# Side-chain substitutions in a minibinder against YigI

The target was the bacterial medium/long-chain acyl-CoA thioesterase YigI.

Target sequence: MMEPVLEKIKEYYLEMLPFNKVLGINIDFLDYDTGDAVTSFNMTKDLIGNPIAGILHGGVTASVIDLTGGLSALISCAKFHEGKSPDVIKEKLISSATIDMRVDYLRPGKGRSFQCRSRIIRAGSRIVVAKIDLYNEKETRIATGTATYLIC

Starting minibinder: HRREVRDEAEVRVRVALGDPDSPEAVVVANPAGLRPEPGNVTVEVRREDGSRVLVELRVTPVRPLPNVTMLRIEFPLPGAEAGAPVTLRVRRD

The predicted pose of the binder on its target:
Amino acid sequence: MMEPVLEKIKEYYLEMLPFNKVLGINIDFLDYDTGDAVTSFNMTKDLIGNPIAGILHGGVTASVIDLTGGLSALISCAKFHEGKSPDVIKEKLISSATIDMRVDYLRPGKGRSFQCRSRIIRAGSRIVVAKIDLYNEKETRIATGTATYLIC
Amino acid sequence: HRREVRDEAEVRVRVALGDPDSPEAVVVANPAGLRPEPGNVTVEVRREDGSRVLVELRVTPVRPLPNVTMLRIEFPLPGAEAGAPVTLRVRRD
Repeated sequence: MMEPVLEKIKEYYLEMLPFNKVLGINIDFLDYDTGDAVTSFNMTKDLIGNPIAGILHGGVTASVIDLTGGLSALISCAKFHEGKSPDVIKEKLISSATIDMRVDYLRPGKGRSFQCRSRIIRAGSRIVVAKIDLYNEKETRIATGTATYLIC
Repeated sequence: HRREVRDEAEVRVRVALGDPDSPEAVVVANPAGLRPEPGNVTVEVRREDGSRVLVELRVTPVRPLPNVTMLRIEFPLPGAEAGAPVTLRVRRD
């Protein structure tokens, strides 16, 4: 069962982040209670970094990790402000920002399809820390990251 | 909260780039909200030019996170251009 607030987060994510259309990102799963988020996208010519090796551009990998962890942060933000007016919640979602991110590139970004999985490690009134992993269709872990978000 | 499950979902994806061992264009999608049990699905693929293709396939669940179960759908789409946007209407039996 999906909360009405999760639909608002998905709408914001799709409307305010035009880079998601370039990537072809889909939101496969959001959990209001845990803050878990899953996204996916398929390999296309525009996402390749090394055309001979046929692997993801490292910037694409980092961007997807950032964007997916950001969904977990938006859920935590909405949860923290539960019960406030829709306008207040929207203002807080818009003011969220990435503060810091570390990405470890574990294996070449080969694959036809990729899935990015985010879990909250720590959530407070102002800060969310998420752990994010990127996998290909064969369950190979391409990259892992930890990101910190301001959610005021 | 509990996740809402349904028998039908709509998802938009870009056709995946093929590889040397399998150059045929492939559609991969993870439709949200479908019942995650093994079974058969019917997929209506709508291309940008308005053409439609029906695909039937068997699916099994995947578990991307410890408490998350979902379906992953993958099938070749002959004649499709890699990177092209398609809309899938997925119905399970």

Every structure and every effect on binding described here was computed rather than measured.

## 1. Met70Lys

We begin with Met70Lys, which sharply reduced predicted binding compared with the starting design, our first reference. Met70, in a binder loop, had rested against the target's Asp28, Phe29 and Val38. With lysine, the binder could not be placed reliably. A charged tip probably suited this partly hydrophobic patch poorly, even with an aspartate nearby, and methionine stayed.

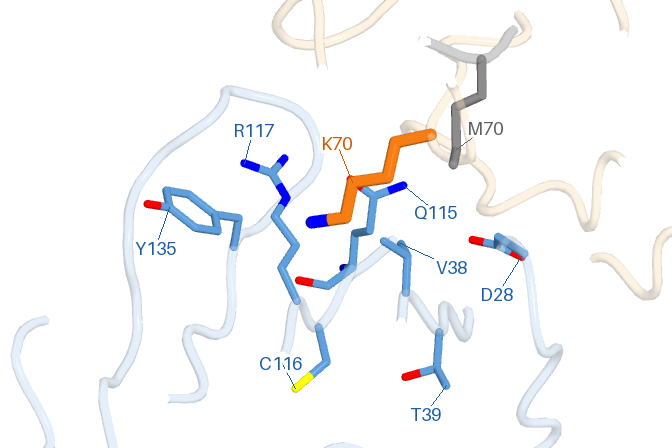
Met70Lys laid onto the reference pose near target Asp28, Val38 and Arg117, with the old side chain gray, the new one orange and target residues blue. In every panel, a dashed line is a polar contact in that particular model; the text follows the consensus of the predictions, so the two can differ.

## 2. Ser22Phe

With Ser22Phe, predicted binding fell steeply. This loop serine had hydrogen-bonded to the target's Arg112 through both its backbone and its hydroxyl, whereas the variant had no dependable pose. Phenylalanine lacks the hydroxyl and may also have been too bulky for the space. We kept serine.

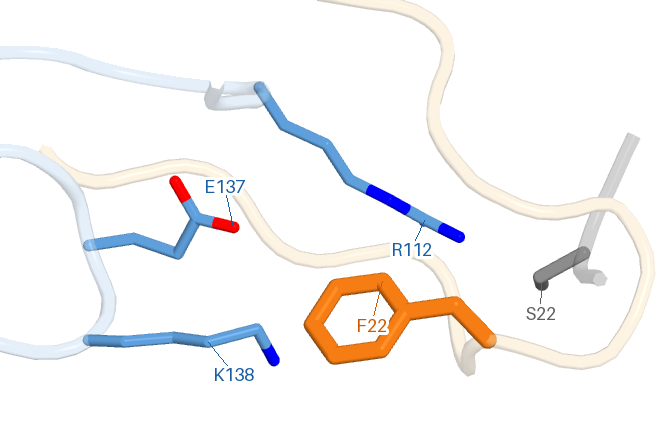
Ser22Phe laid onto the reference pose near target Arg112, Glu137 and Lys138.

## 3. Leu17Gln

Leu17Gln improved predicted binding. Leucine, in a binder loop, had touched the target's Met43 and Thr44 and shared a backbone hydrogen bond with Met43. Glutamine kept both interactions with Met43 and exchanged the Thr44 contact for a hydrogen bond to the backbone of Lys45. Its amide apparently used a polar partner that leucine could not. Elsewhere, binder Pro64 picked up target Val38. This design became the reference.

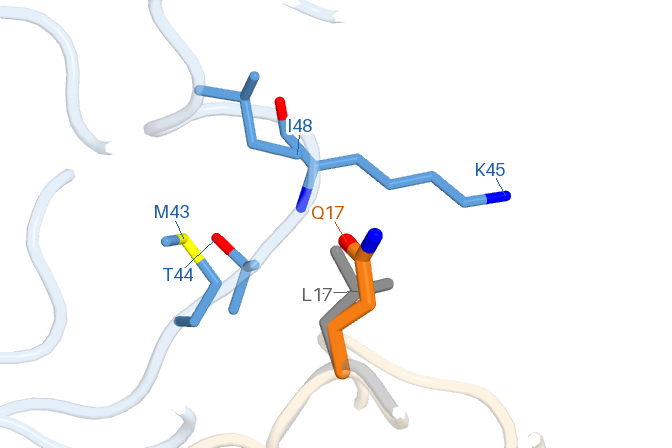
Leu17Gln beside target Met43, Thr44, Lys45 and Ile48.

## 4. Gly39Leu

Predicted binding was greatly reduced by Gly39Leu. Neither residue at this position in the binder's third strand touched the target consistently, so any effect was probably indirect. Binder Asn30 lost its hydrogen bond to target Ser40 and binder Pro64 left Val38, although binder Glu74 gained a salt bridge with Arg112. Perhaps the added bulk disturbed the binder's own structure. Glycine remained.

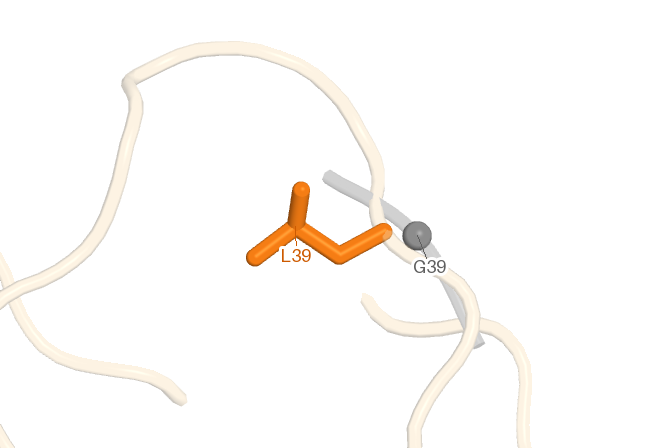
Gly39Leu, with no target residue close enough to be drawn.

## 5. Asn30Gln/Leu65Phe

The paired loop substitutions Asn30Gln/Leu65Phe improved predicted binding. Gln30 hydrogen-bonded to target Ser40, as asparagine had, but no longer leaned on Asp28. Phe65 retained leucine's contacts with target Asp36, Val38 and Arg117 and extended to Ser118. A broad ring could plausibly cover more of these strands, but neither substitution was tested alone, so we cannot divide the credit. Both entered the reference.

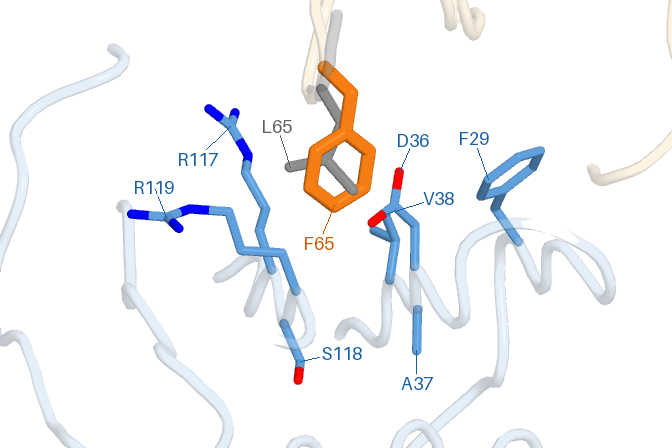
Leu65Phe, from the paired substitution, near target Asp36, Val38, Arg117 and Ser118.

## 6. Met70Gly

Met70Gly brought a large reduction in predicted binding. In this reference, methionine lay against target Asp28 and Val38; glycine made no lasting contact. Binder Arg14, Ala16 and Phe65 also lost touch with Thr44, Arg112 and Ser118, respectively, while binder His1 and Gln30 found Met2 and Asp28. Since glycine added no charge, the result suggested that methionine's nonpolar bulk itself mattered. It was retained.

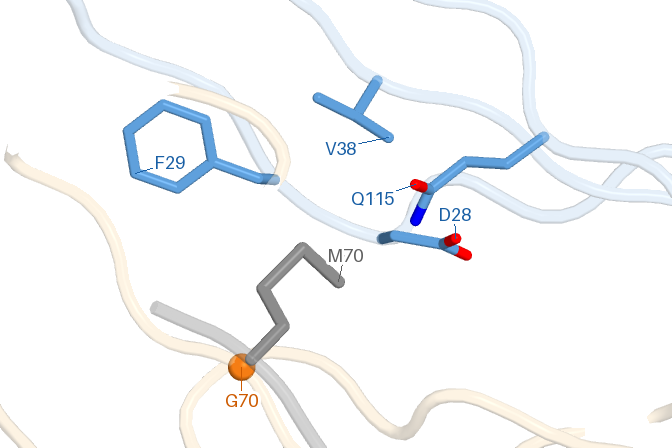
Gly70 compared with Met70 near target Asp28, Phe29 and Val38.

## 7. Arg14Lys

Arg14Lys, in the binder's first strand, improved predicted binding. Arginine had hydrogen-bonded to the backbone of target Lys21. Lysine bonded to the backbone of Val22 instead and added contact with Gly24, preserving the packing on Thr44 and its own backbone bond to Asn42. The charge was the same, so the slimmer tip may simply have fitted this helix end better.

Farther away, binder His1 gained a backbone bond to Asp33, Gln30 touched Asp28, and Glu4 approached the like-charged target Glu3. We carried Lys14 into the reference.

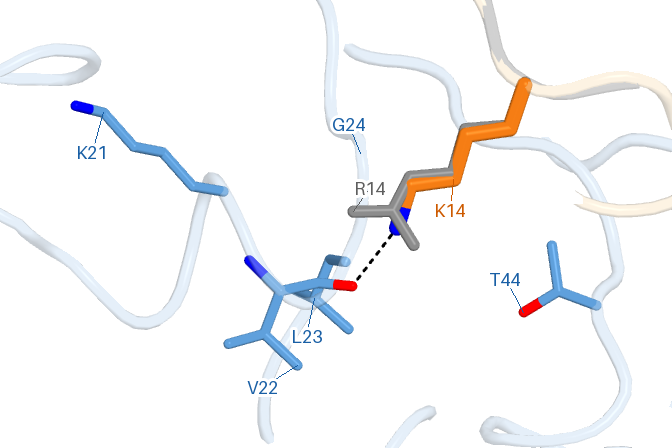
Arg14Lys beside target Lys21, Val22, Gly24 and Thr44.

## 8. Arg72Lys

Arg72Lys reduced predicted binding. In the reference, this loop arginine packed against target Glu137, hydrogen-bonded to its backbone and formed a salt bridge with Glu139, despite lying near the positive Arg117. Lysine kept only the hydrogen bond, and binder Gln17 lost a contact with Thr44. Arginine's longer reach and broad guanidinium group seemed better able to engage both glutamates, and it stayed.

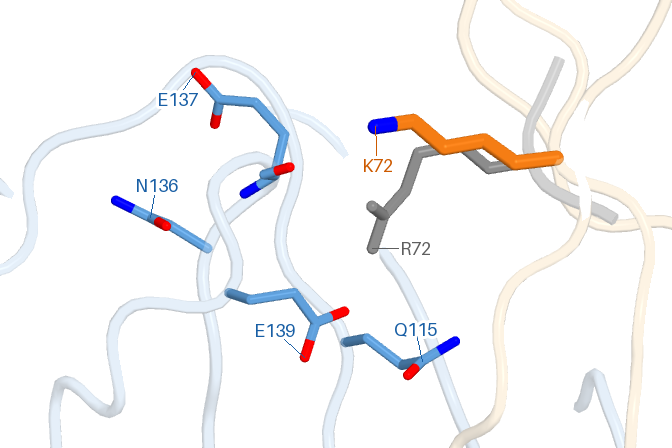
Arg72Lys near target Asn136, Glu137 and Glu139.

## 9. Met70Glu

Under Met70Glu, predicted binding dropped sharply. Methionine's packing on target Asp28, Phe29 and Val38 gave way to a complex with no trustworthy arrangement. A carboxylate might be repelled by Asp28, but lysine and glycine had also fared badly. The simplest inference from all three was a need for a sizeable, uncharged side chain, so the reference kept Met70.

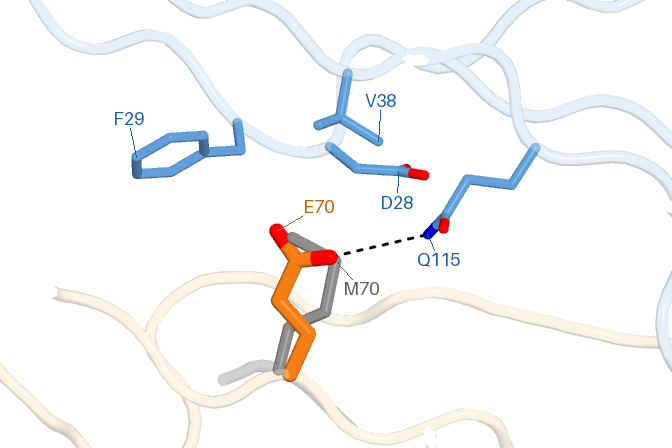
Met70Glu near target Asp28, Phe29, Val38 and Gln115.

## 10. Arg2His

Arg2His left predicted binding essentially unchanged. Neither side chain at this loop position near the binder's N-terminus engaged the target steadily, which may explain the tolerance. Binder Glu4 moved away from target Glu3 without evident benefit, and the substitution was not adopted.

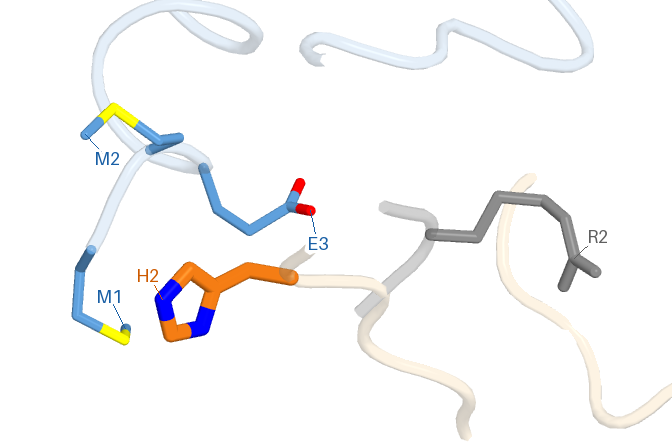
Arg2His near target Met1, Met2 and Glu3, with the reference binder laid onto the new pose.

## 11. Arg12His

Predicted binding was also about the same with Arg12His. This first-strand position hydrogen-bonded to target Asn26 through its backbone, which histidine did just as arginine had. The side chain therefore seemed to matter little. Binder His1 lost its backbone bond to Asp33 at no clear cost, and the reference stood.

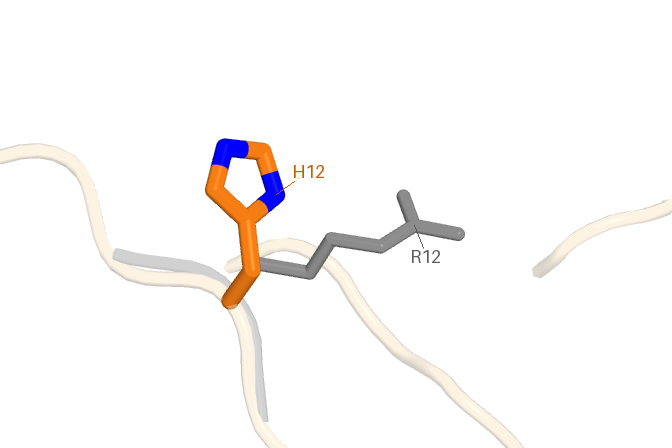
Arg12His, shown with no target residue within drawing range.

## 12. Val28Ala

Val28Ala made no appreciable difference to predicted binding. In the binder's second strand, alanine preserved the backbone bond to target Asn42 but gave up valine's contact with Ser113. Binder Phe65 gained Ala37, while Gln30 left target Asp28. The packing on Ser113 appeared dispensable, though with no gain from removing it, valine stayed.

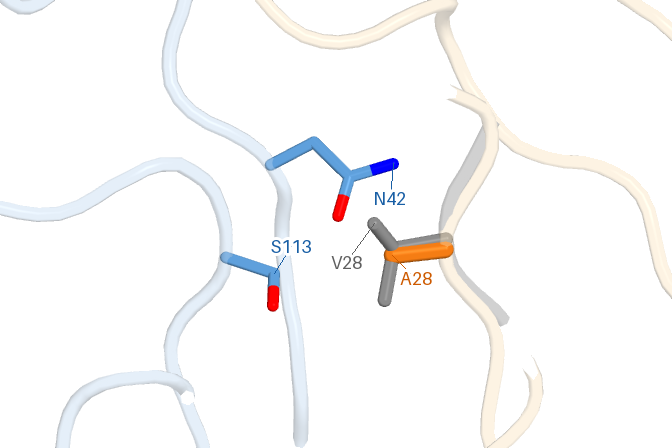
Val28Ala beside target Asn42 and Ser113.

## 13. Gln30Pro

Gln30Pro reduced predicted binding by a wide margin. Glutamine had lain against target Asp28; proline had no persistent contact, and the binder shifted on the target. Backbone bonds from binder Arg12 to Asn26 and from His1 to Asp33 disappeared, Glu4 left target Glu3, and Phe65 met Phe29. Proline restricts the backbone and lacks the amide of asparagine or glutamine, so it may have reshaped this loop. Gln30 was kept.

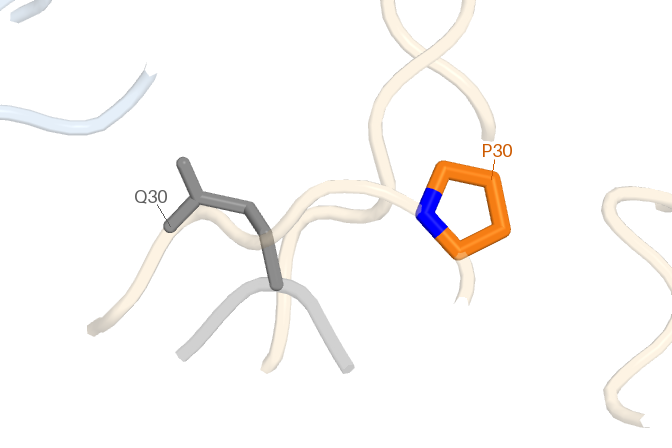
Gln30Pro with the reference binder laid onto the new pose and no target residue near enough to draw.

## 14. Pro64Met

For Pro64Met, predicted binding was effectively unchanged. Both residues packed from this loop onto target Val38 and Arg117, suggesting that either nonpolar side chain could serve. Binder Val62, Arg63 and Phe65 gained contacts with Glu139, Arg117 and Ala37, respectively, while Met70 lost Val38 and Glu4 drew away from Glu3. The rearrangement brought no net advantage, and proline remained.

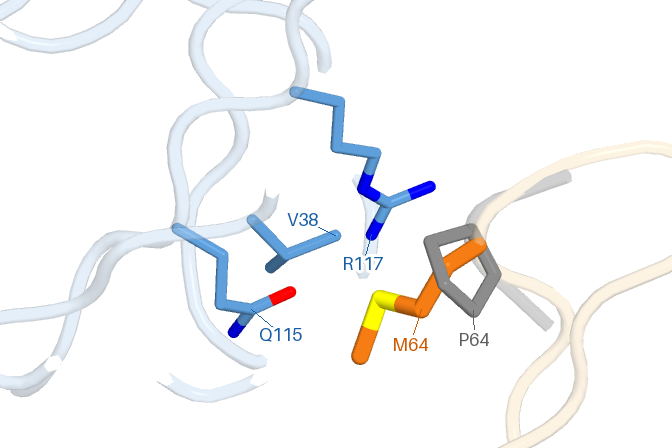
Pro64Met near target Val38, Gln115 and Arg117.

## 15. Glu74Tyr

Glu74Tyr improved predicted binding. Glutamate, in the binder's fifth strand, had only grazed target Glu137. Tyrosine hydrogen-bonded to Arg112, and the backbone of binder Glu24 bonded to that arginine too. Replacing a negative charge near Glu137 with a long, neutral hydrogen-bonding group probably suited this site. Binder His1 and Glu4 lost their interactions with Asp33 and Glu3. This design became the reference.

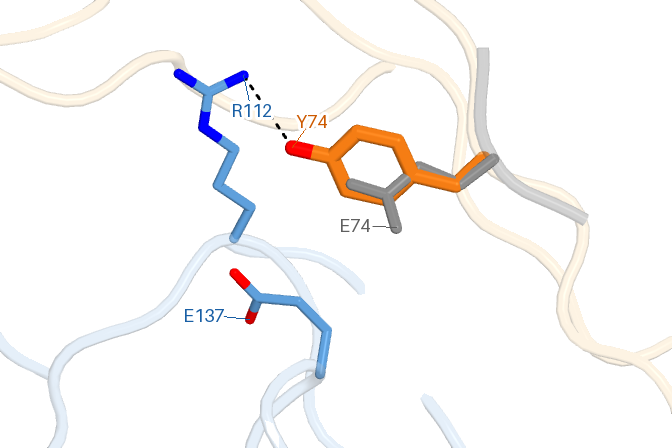
Glu74Tyr near target Arg112 and Glu137.

## 16. Arg3Val

Arg3Val left predicted binding much as it was. Arginine, in the binder's N-terminal loop, had rested on target Phe29, whereas the shorter valine found no regular partner. Binder Glu24 also lost its backbone bond to Arg112. Neither contact appeared essential, and the reference was left alone.

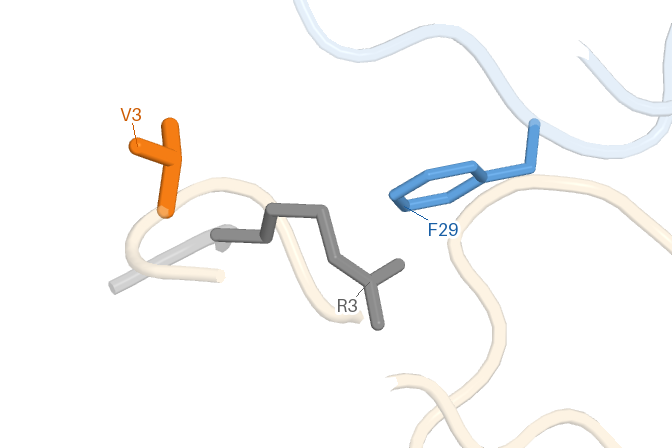
Arg3Val beside target Phe29.

## 17. Arg72Tyr

With Arg72Tyr, predicted binding was strongly reduced. Tyrosine merely brushed target Glu137, forfeiting arginine's hydrogen bond to that backbone and its salt bridge with Glu139. Binder Gln30 switched its hydrogen bond from Ser40 to Gln115, and Tyr74 packed against Arg112. Considering the milder loss with lysine, both positive charge and arginine's shape seemed to count here, outweighing any repulsion from Arg117. Arginine was retained.

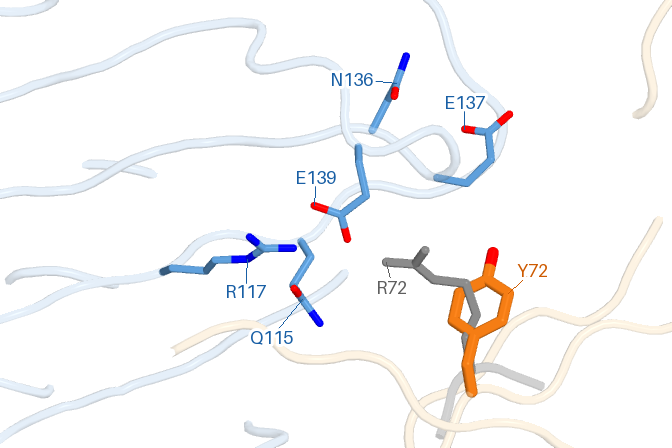
Arg72Tyr near target Arg117, Glu137 and Glu139.

## What the predictions favored against YigI

The best overall was design 15, which carried Arg14Lys/Leu17Gln/Asn30Gln/Leu65Phe/Glu74Tyr. Its predicted binding was greatly improved over the start, and its interface was modelled with confidence.

Final minibinder: HRREVRDEAEVRVKVAQGDPDSPEAVVVAQPAGLRPEPGNVTVEVRREDGSRVLVELRVTPVRPFPNVTMLRIYFPLPGAEAGAPVTLRVRRD

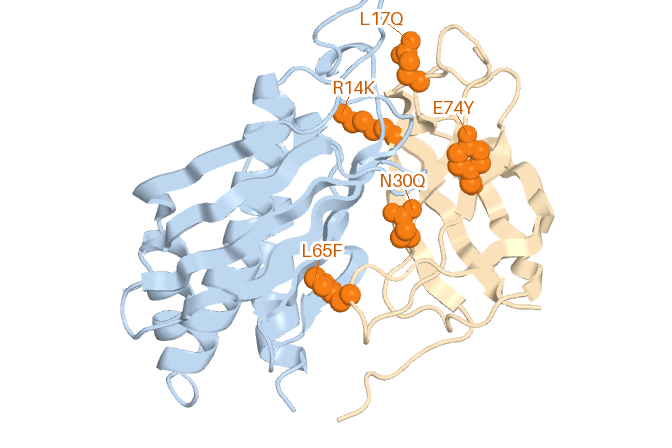
The whole final complex, with the target pale blue, the binder pale orange and the side chains that differ from the start as orange spheres.

On the target's strands, the predictions favored nonpolar cover: binder Met70 over Asp28, Phe29 and Val38, with Pro64 or Met64 on Val38 and Arg117. Phe65 beside them and Gln30 near Ser40 were favored as a pair.

Around the target's loops, they favored well-placed polar groups. Binder Lys14 and Gln17 reached the backbone at Val22 and Lys45, and Arg72 engaged Glu137 and Glu139. Target Arg112 was met by the hydroxyl-bearing Ser22 and Tyr74, and by a salt bridge from Asp19, which was never varied. Binder positions 2, 3, 12 and 28 each tolerated the substitution tried, with 12 and 28 keeping their backbone bonds.

The predictions argued against a charge or glycine at binder position 70, a bulky ring at 22, proline at 30, lysine or tyrosine at 72, and leucine in place of Gly39, even though that position made no steady contact with the target.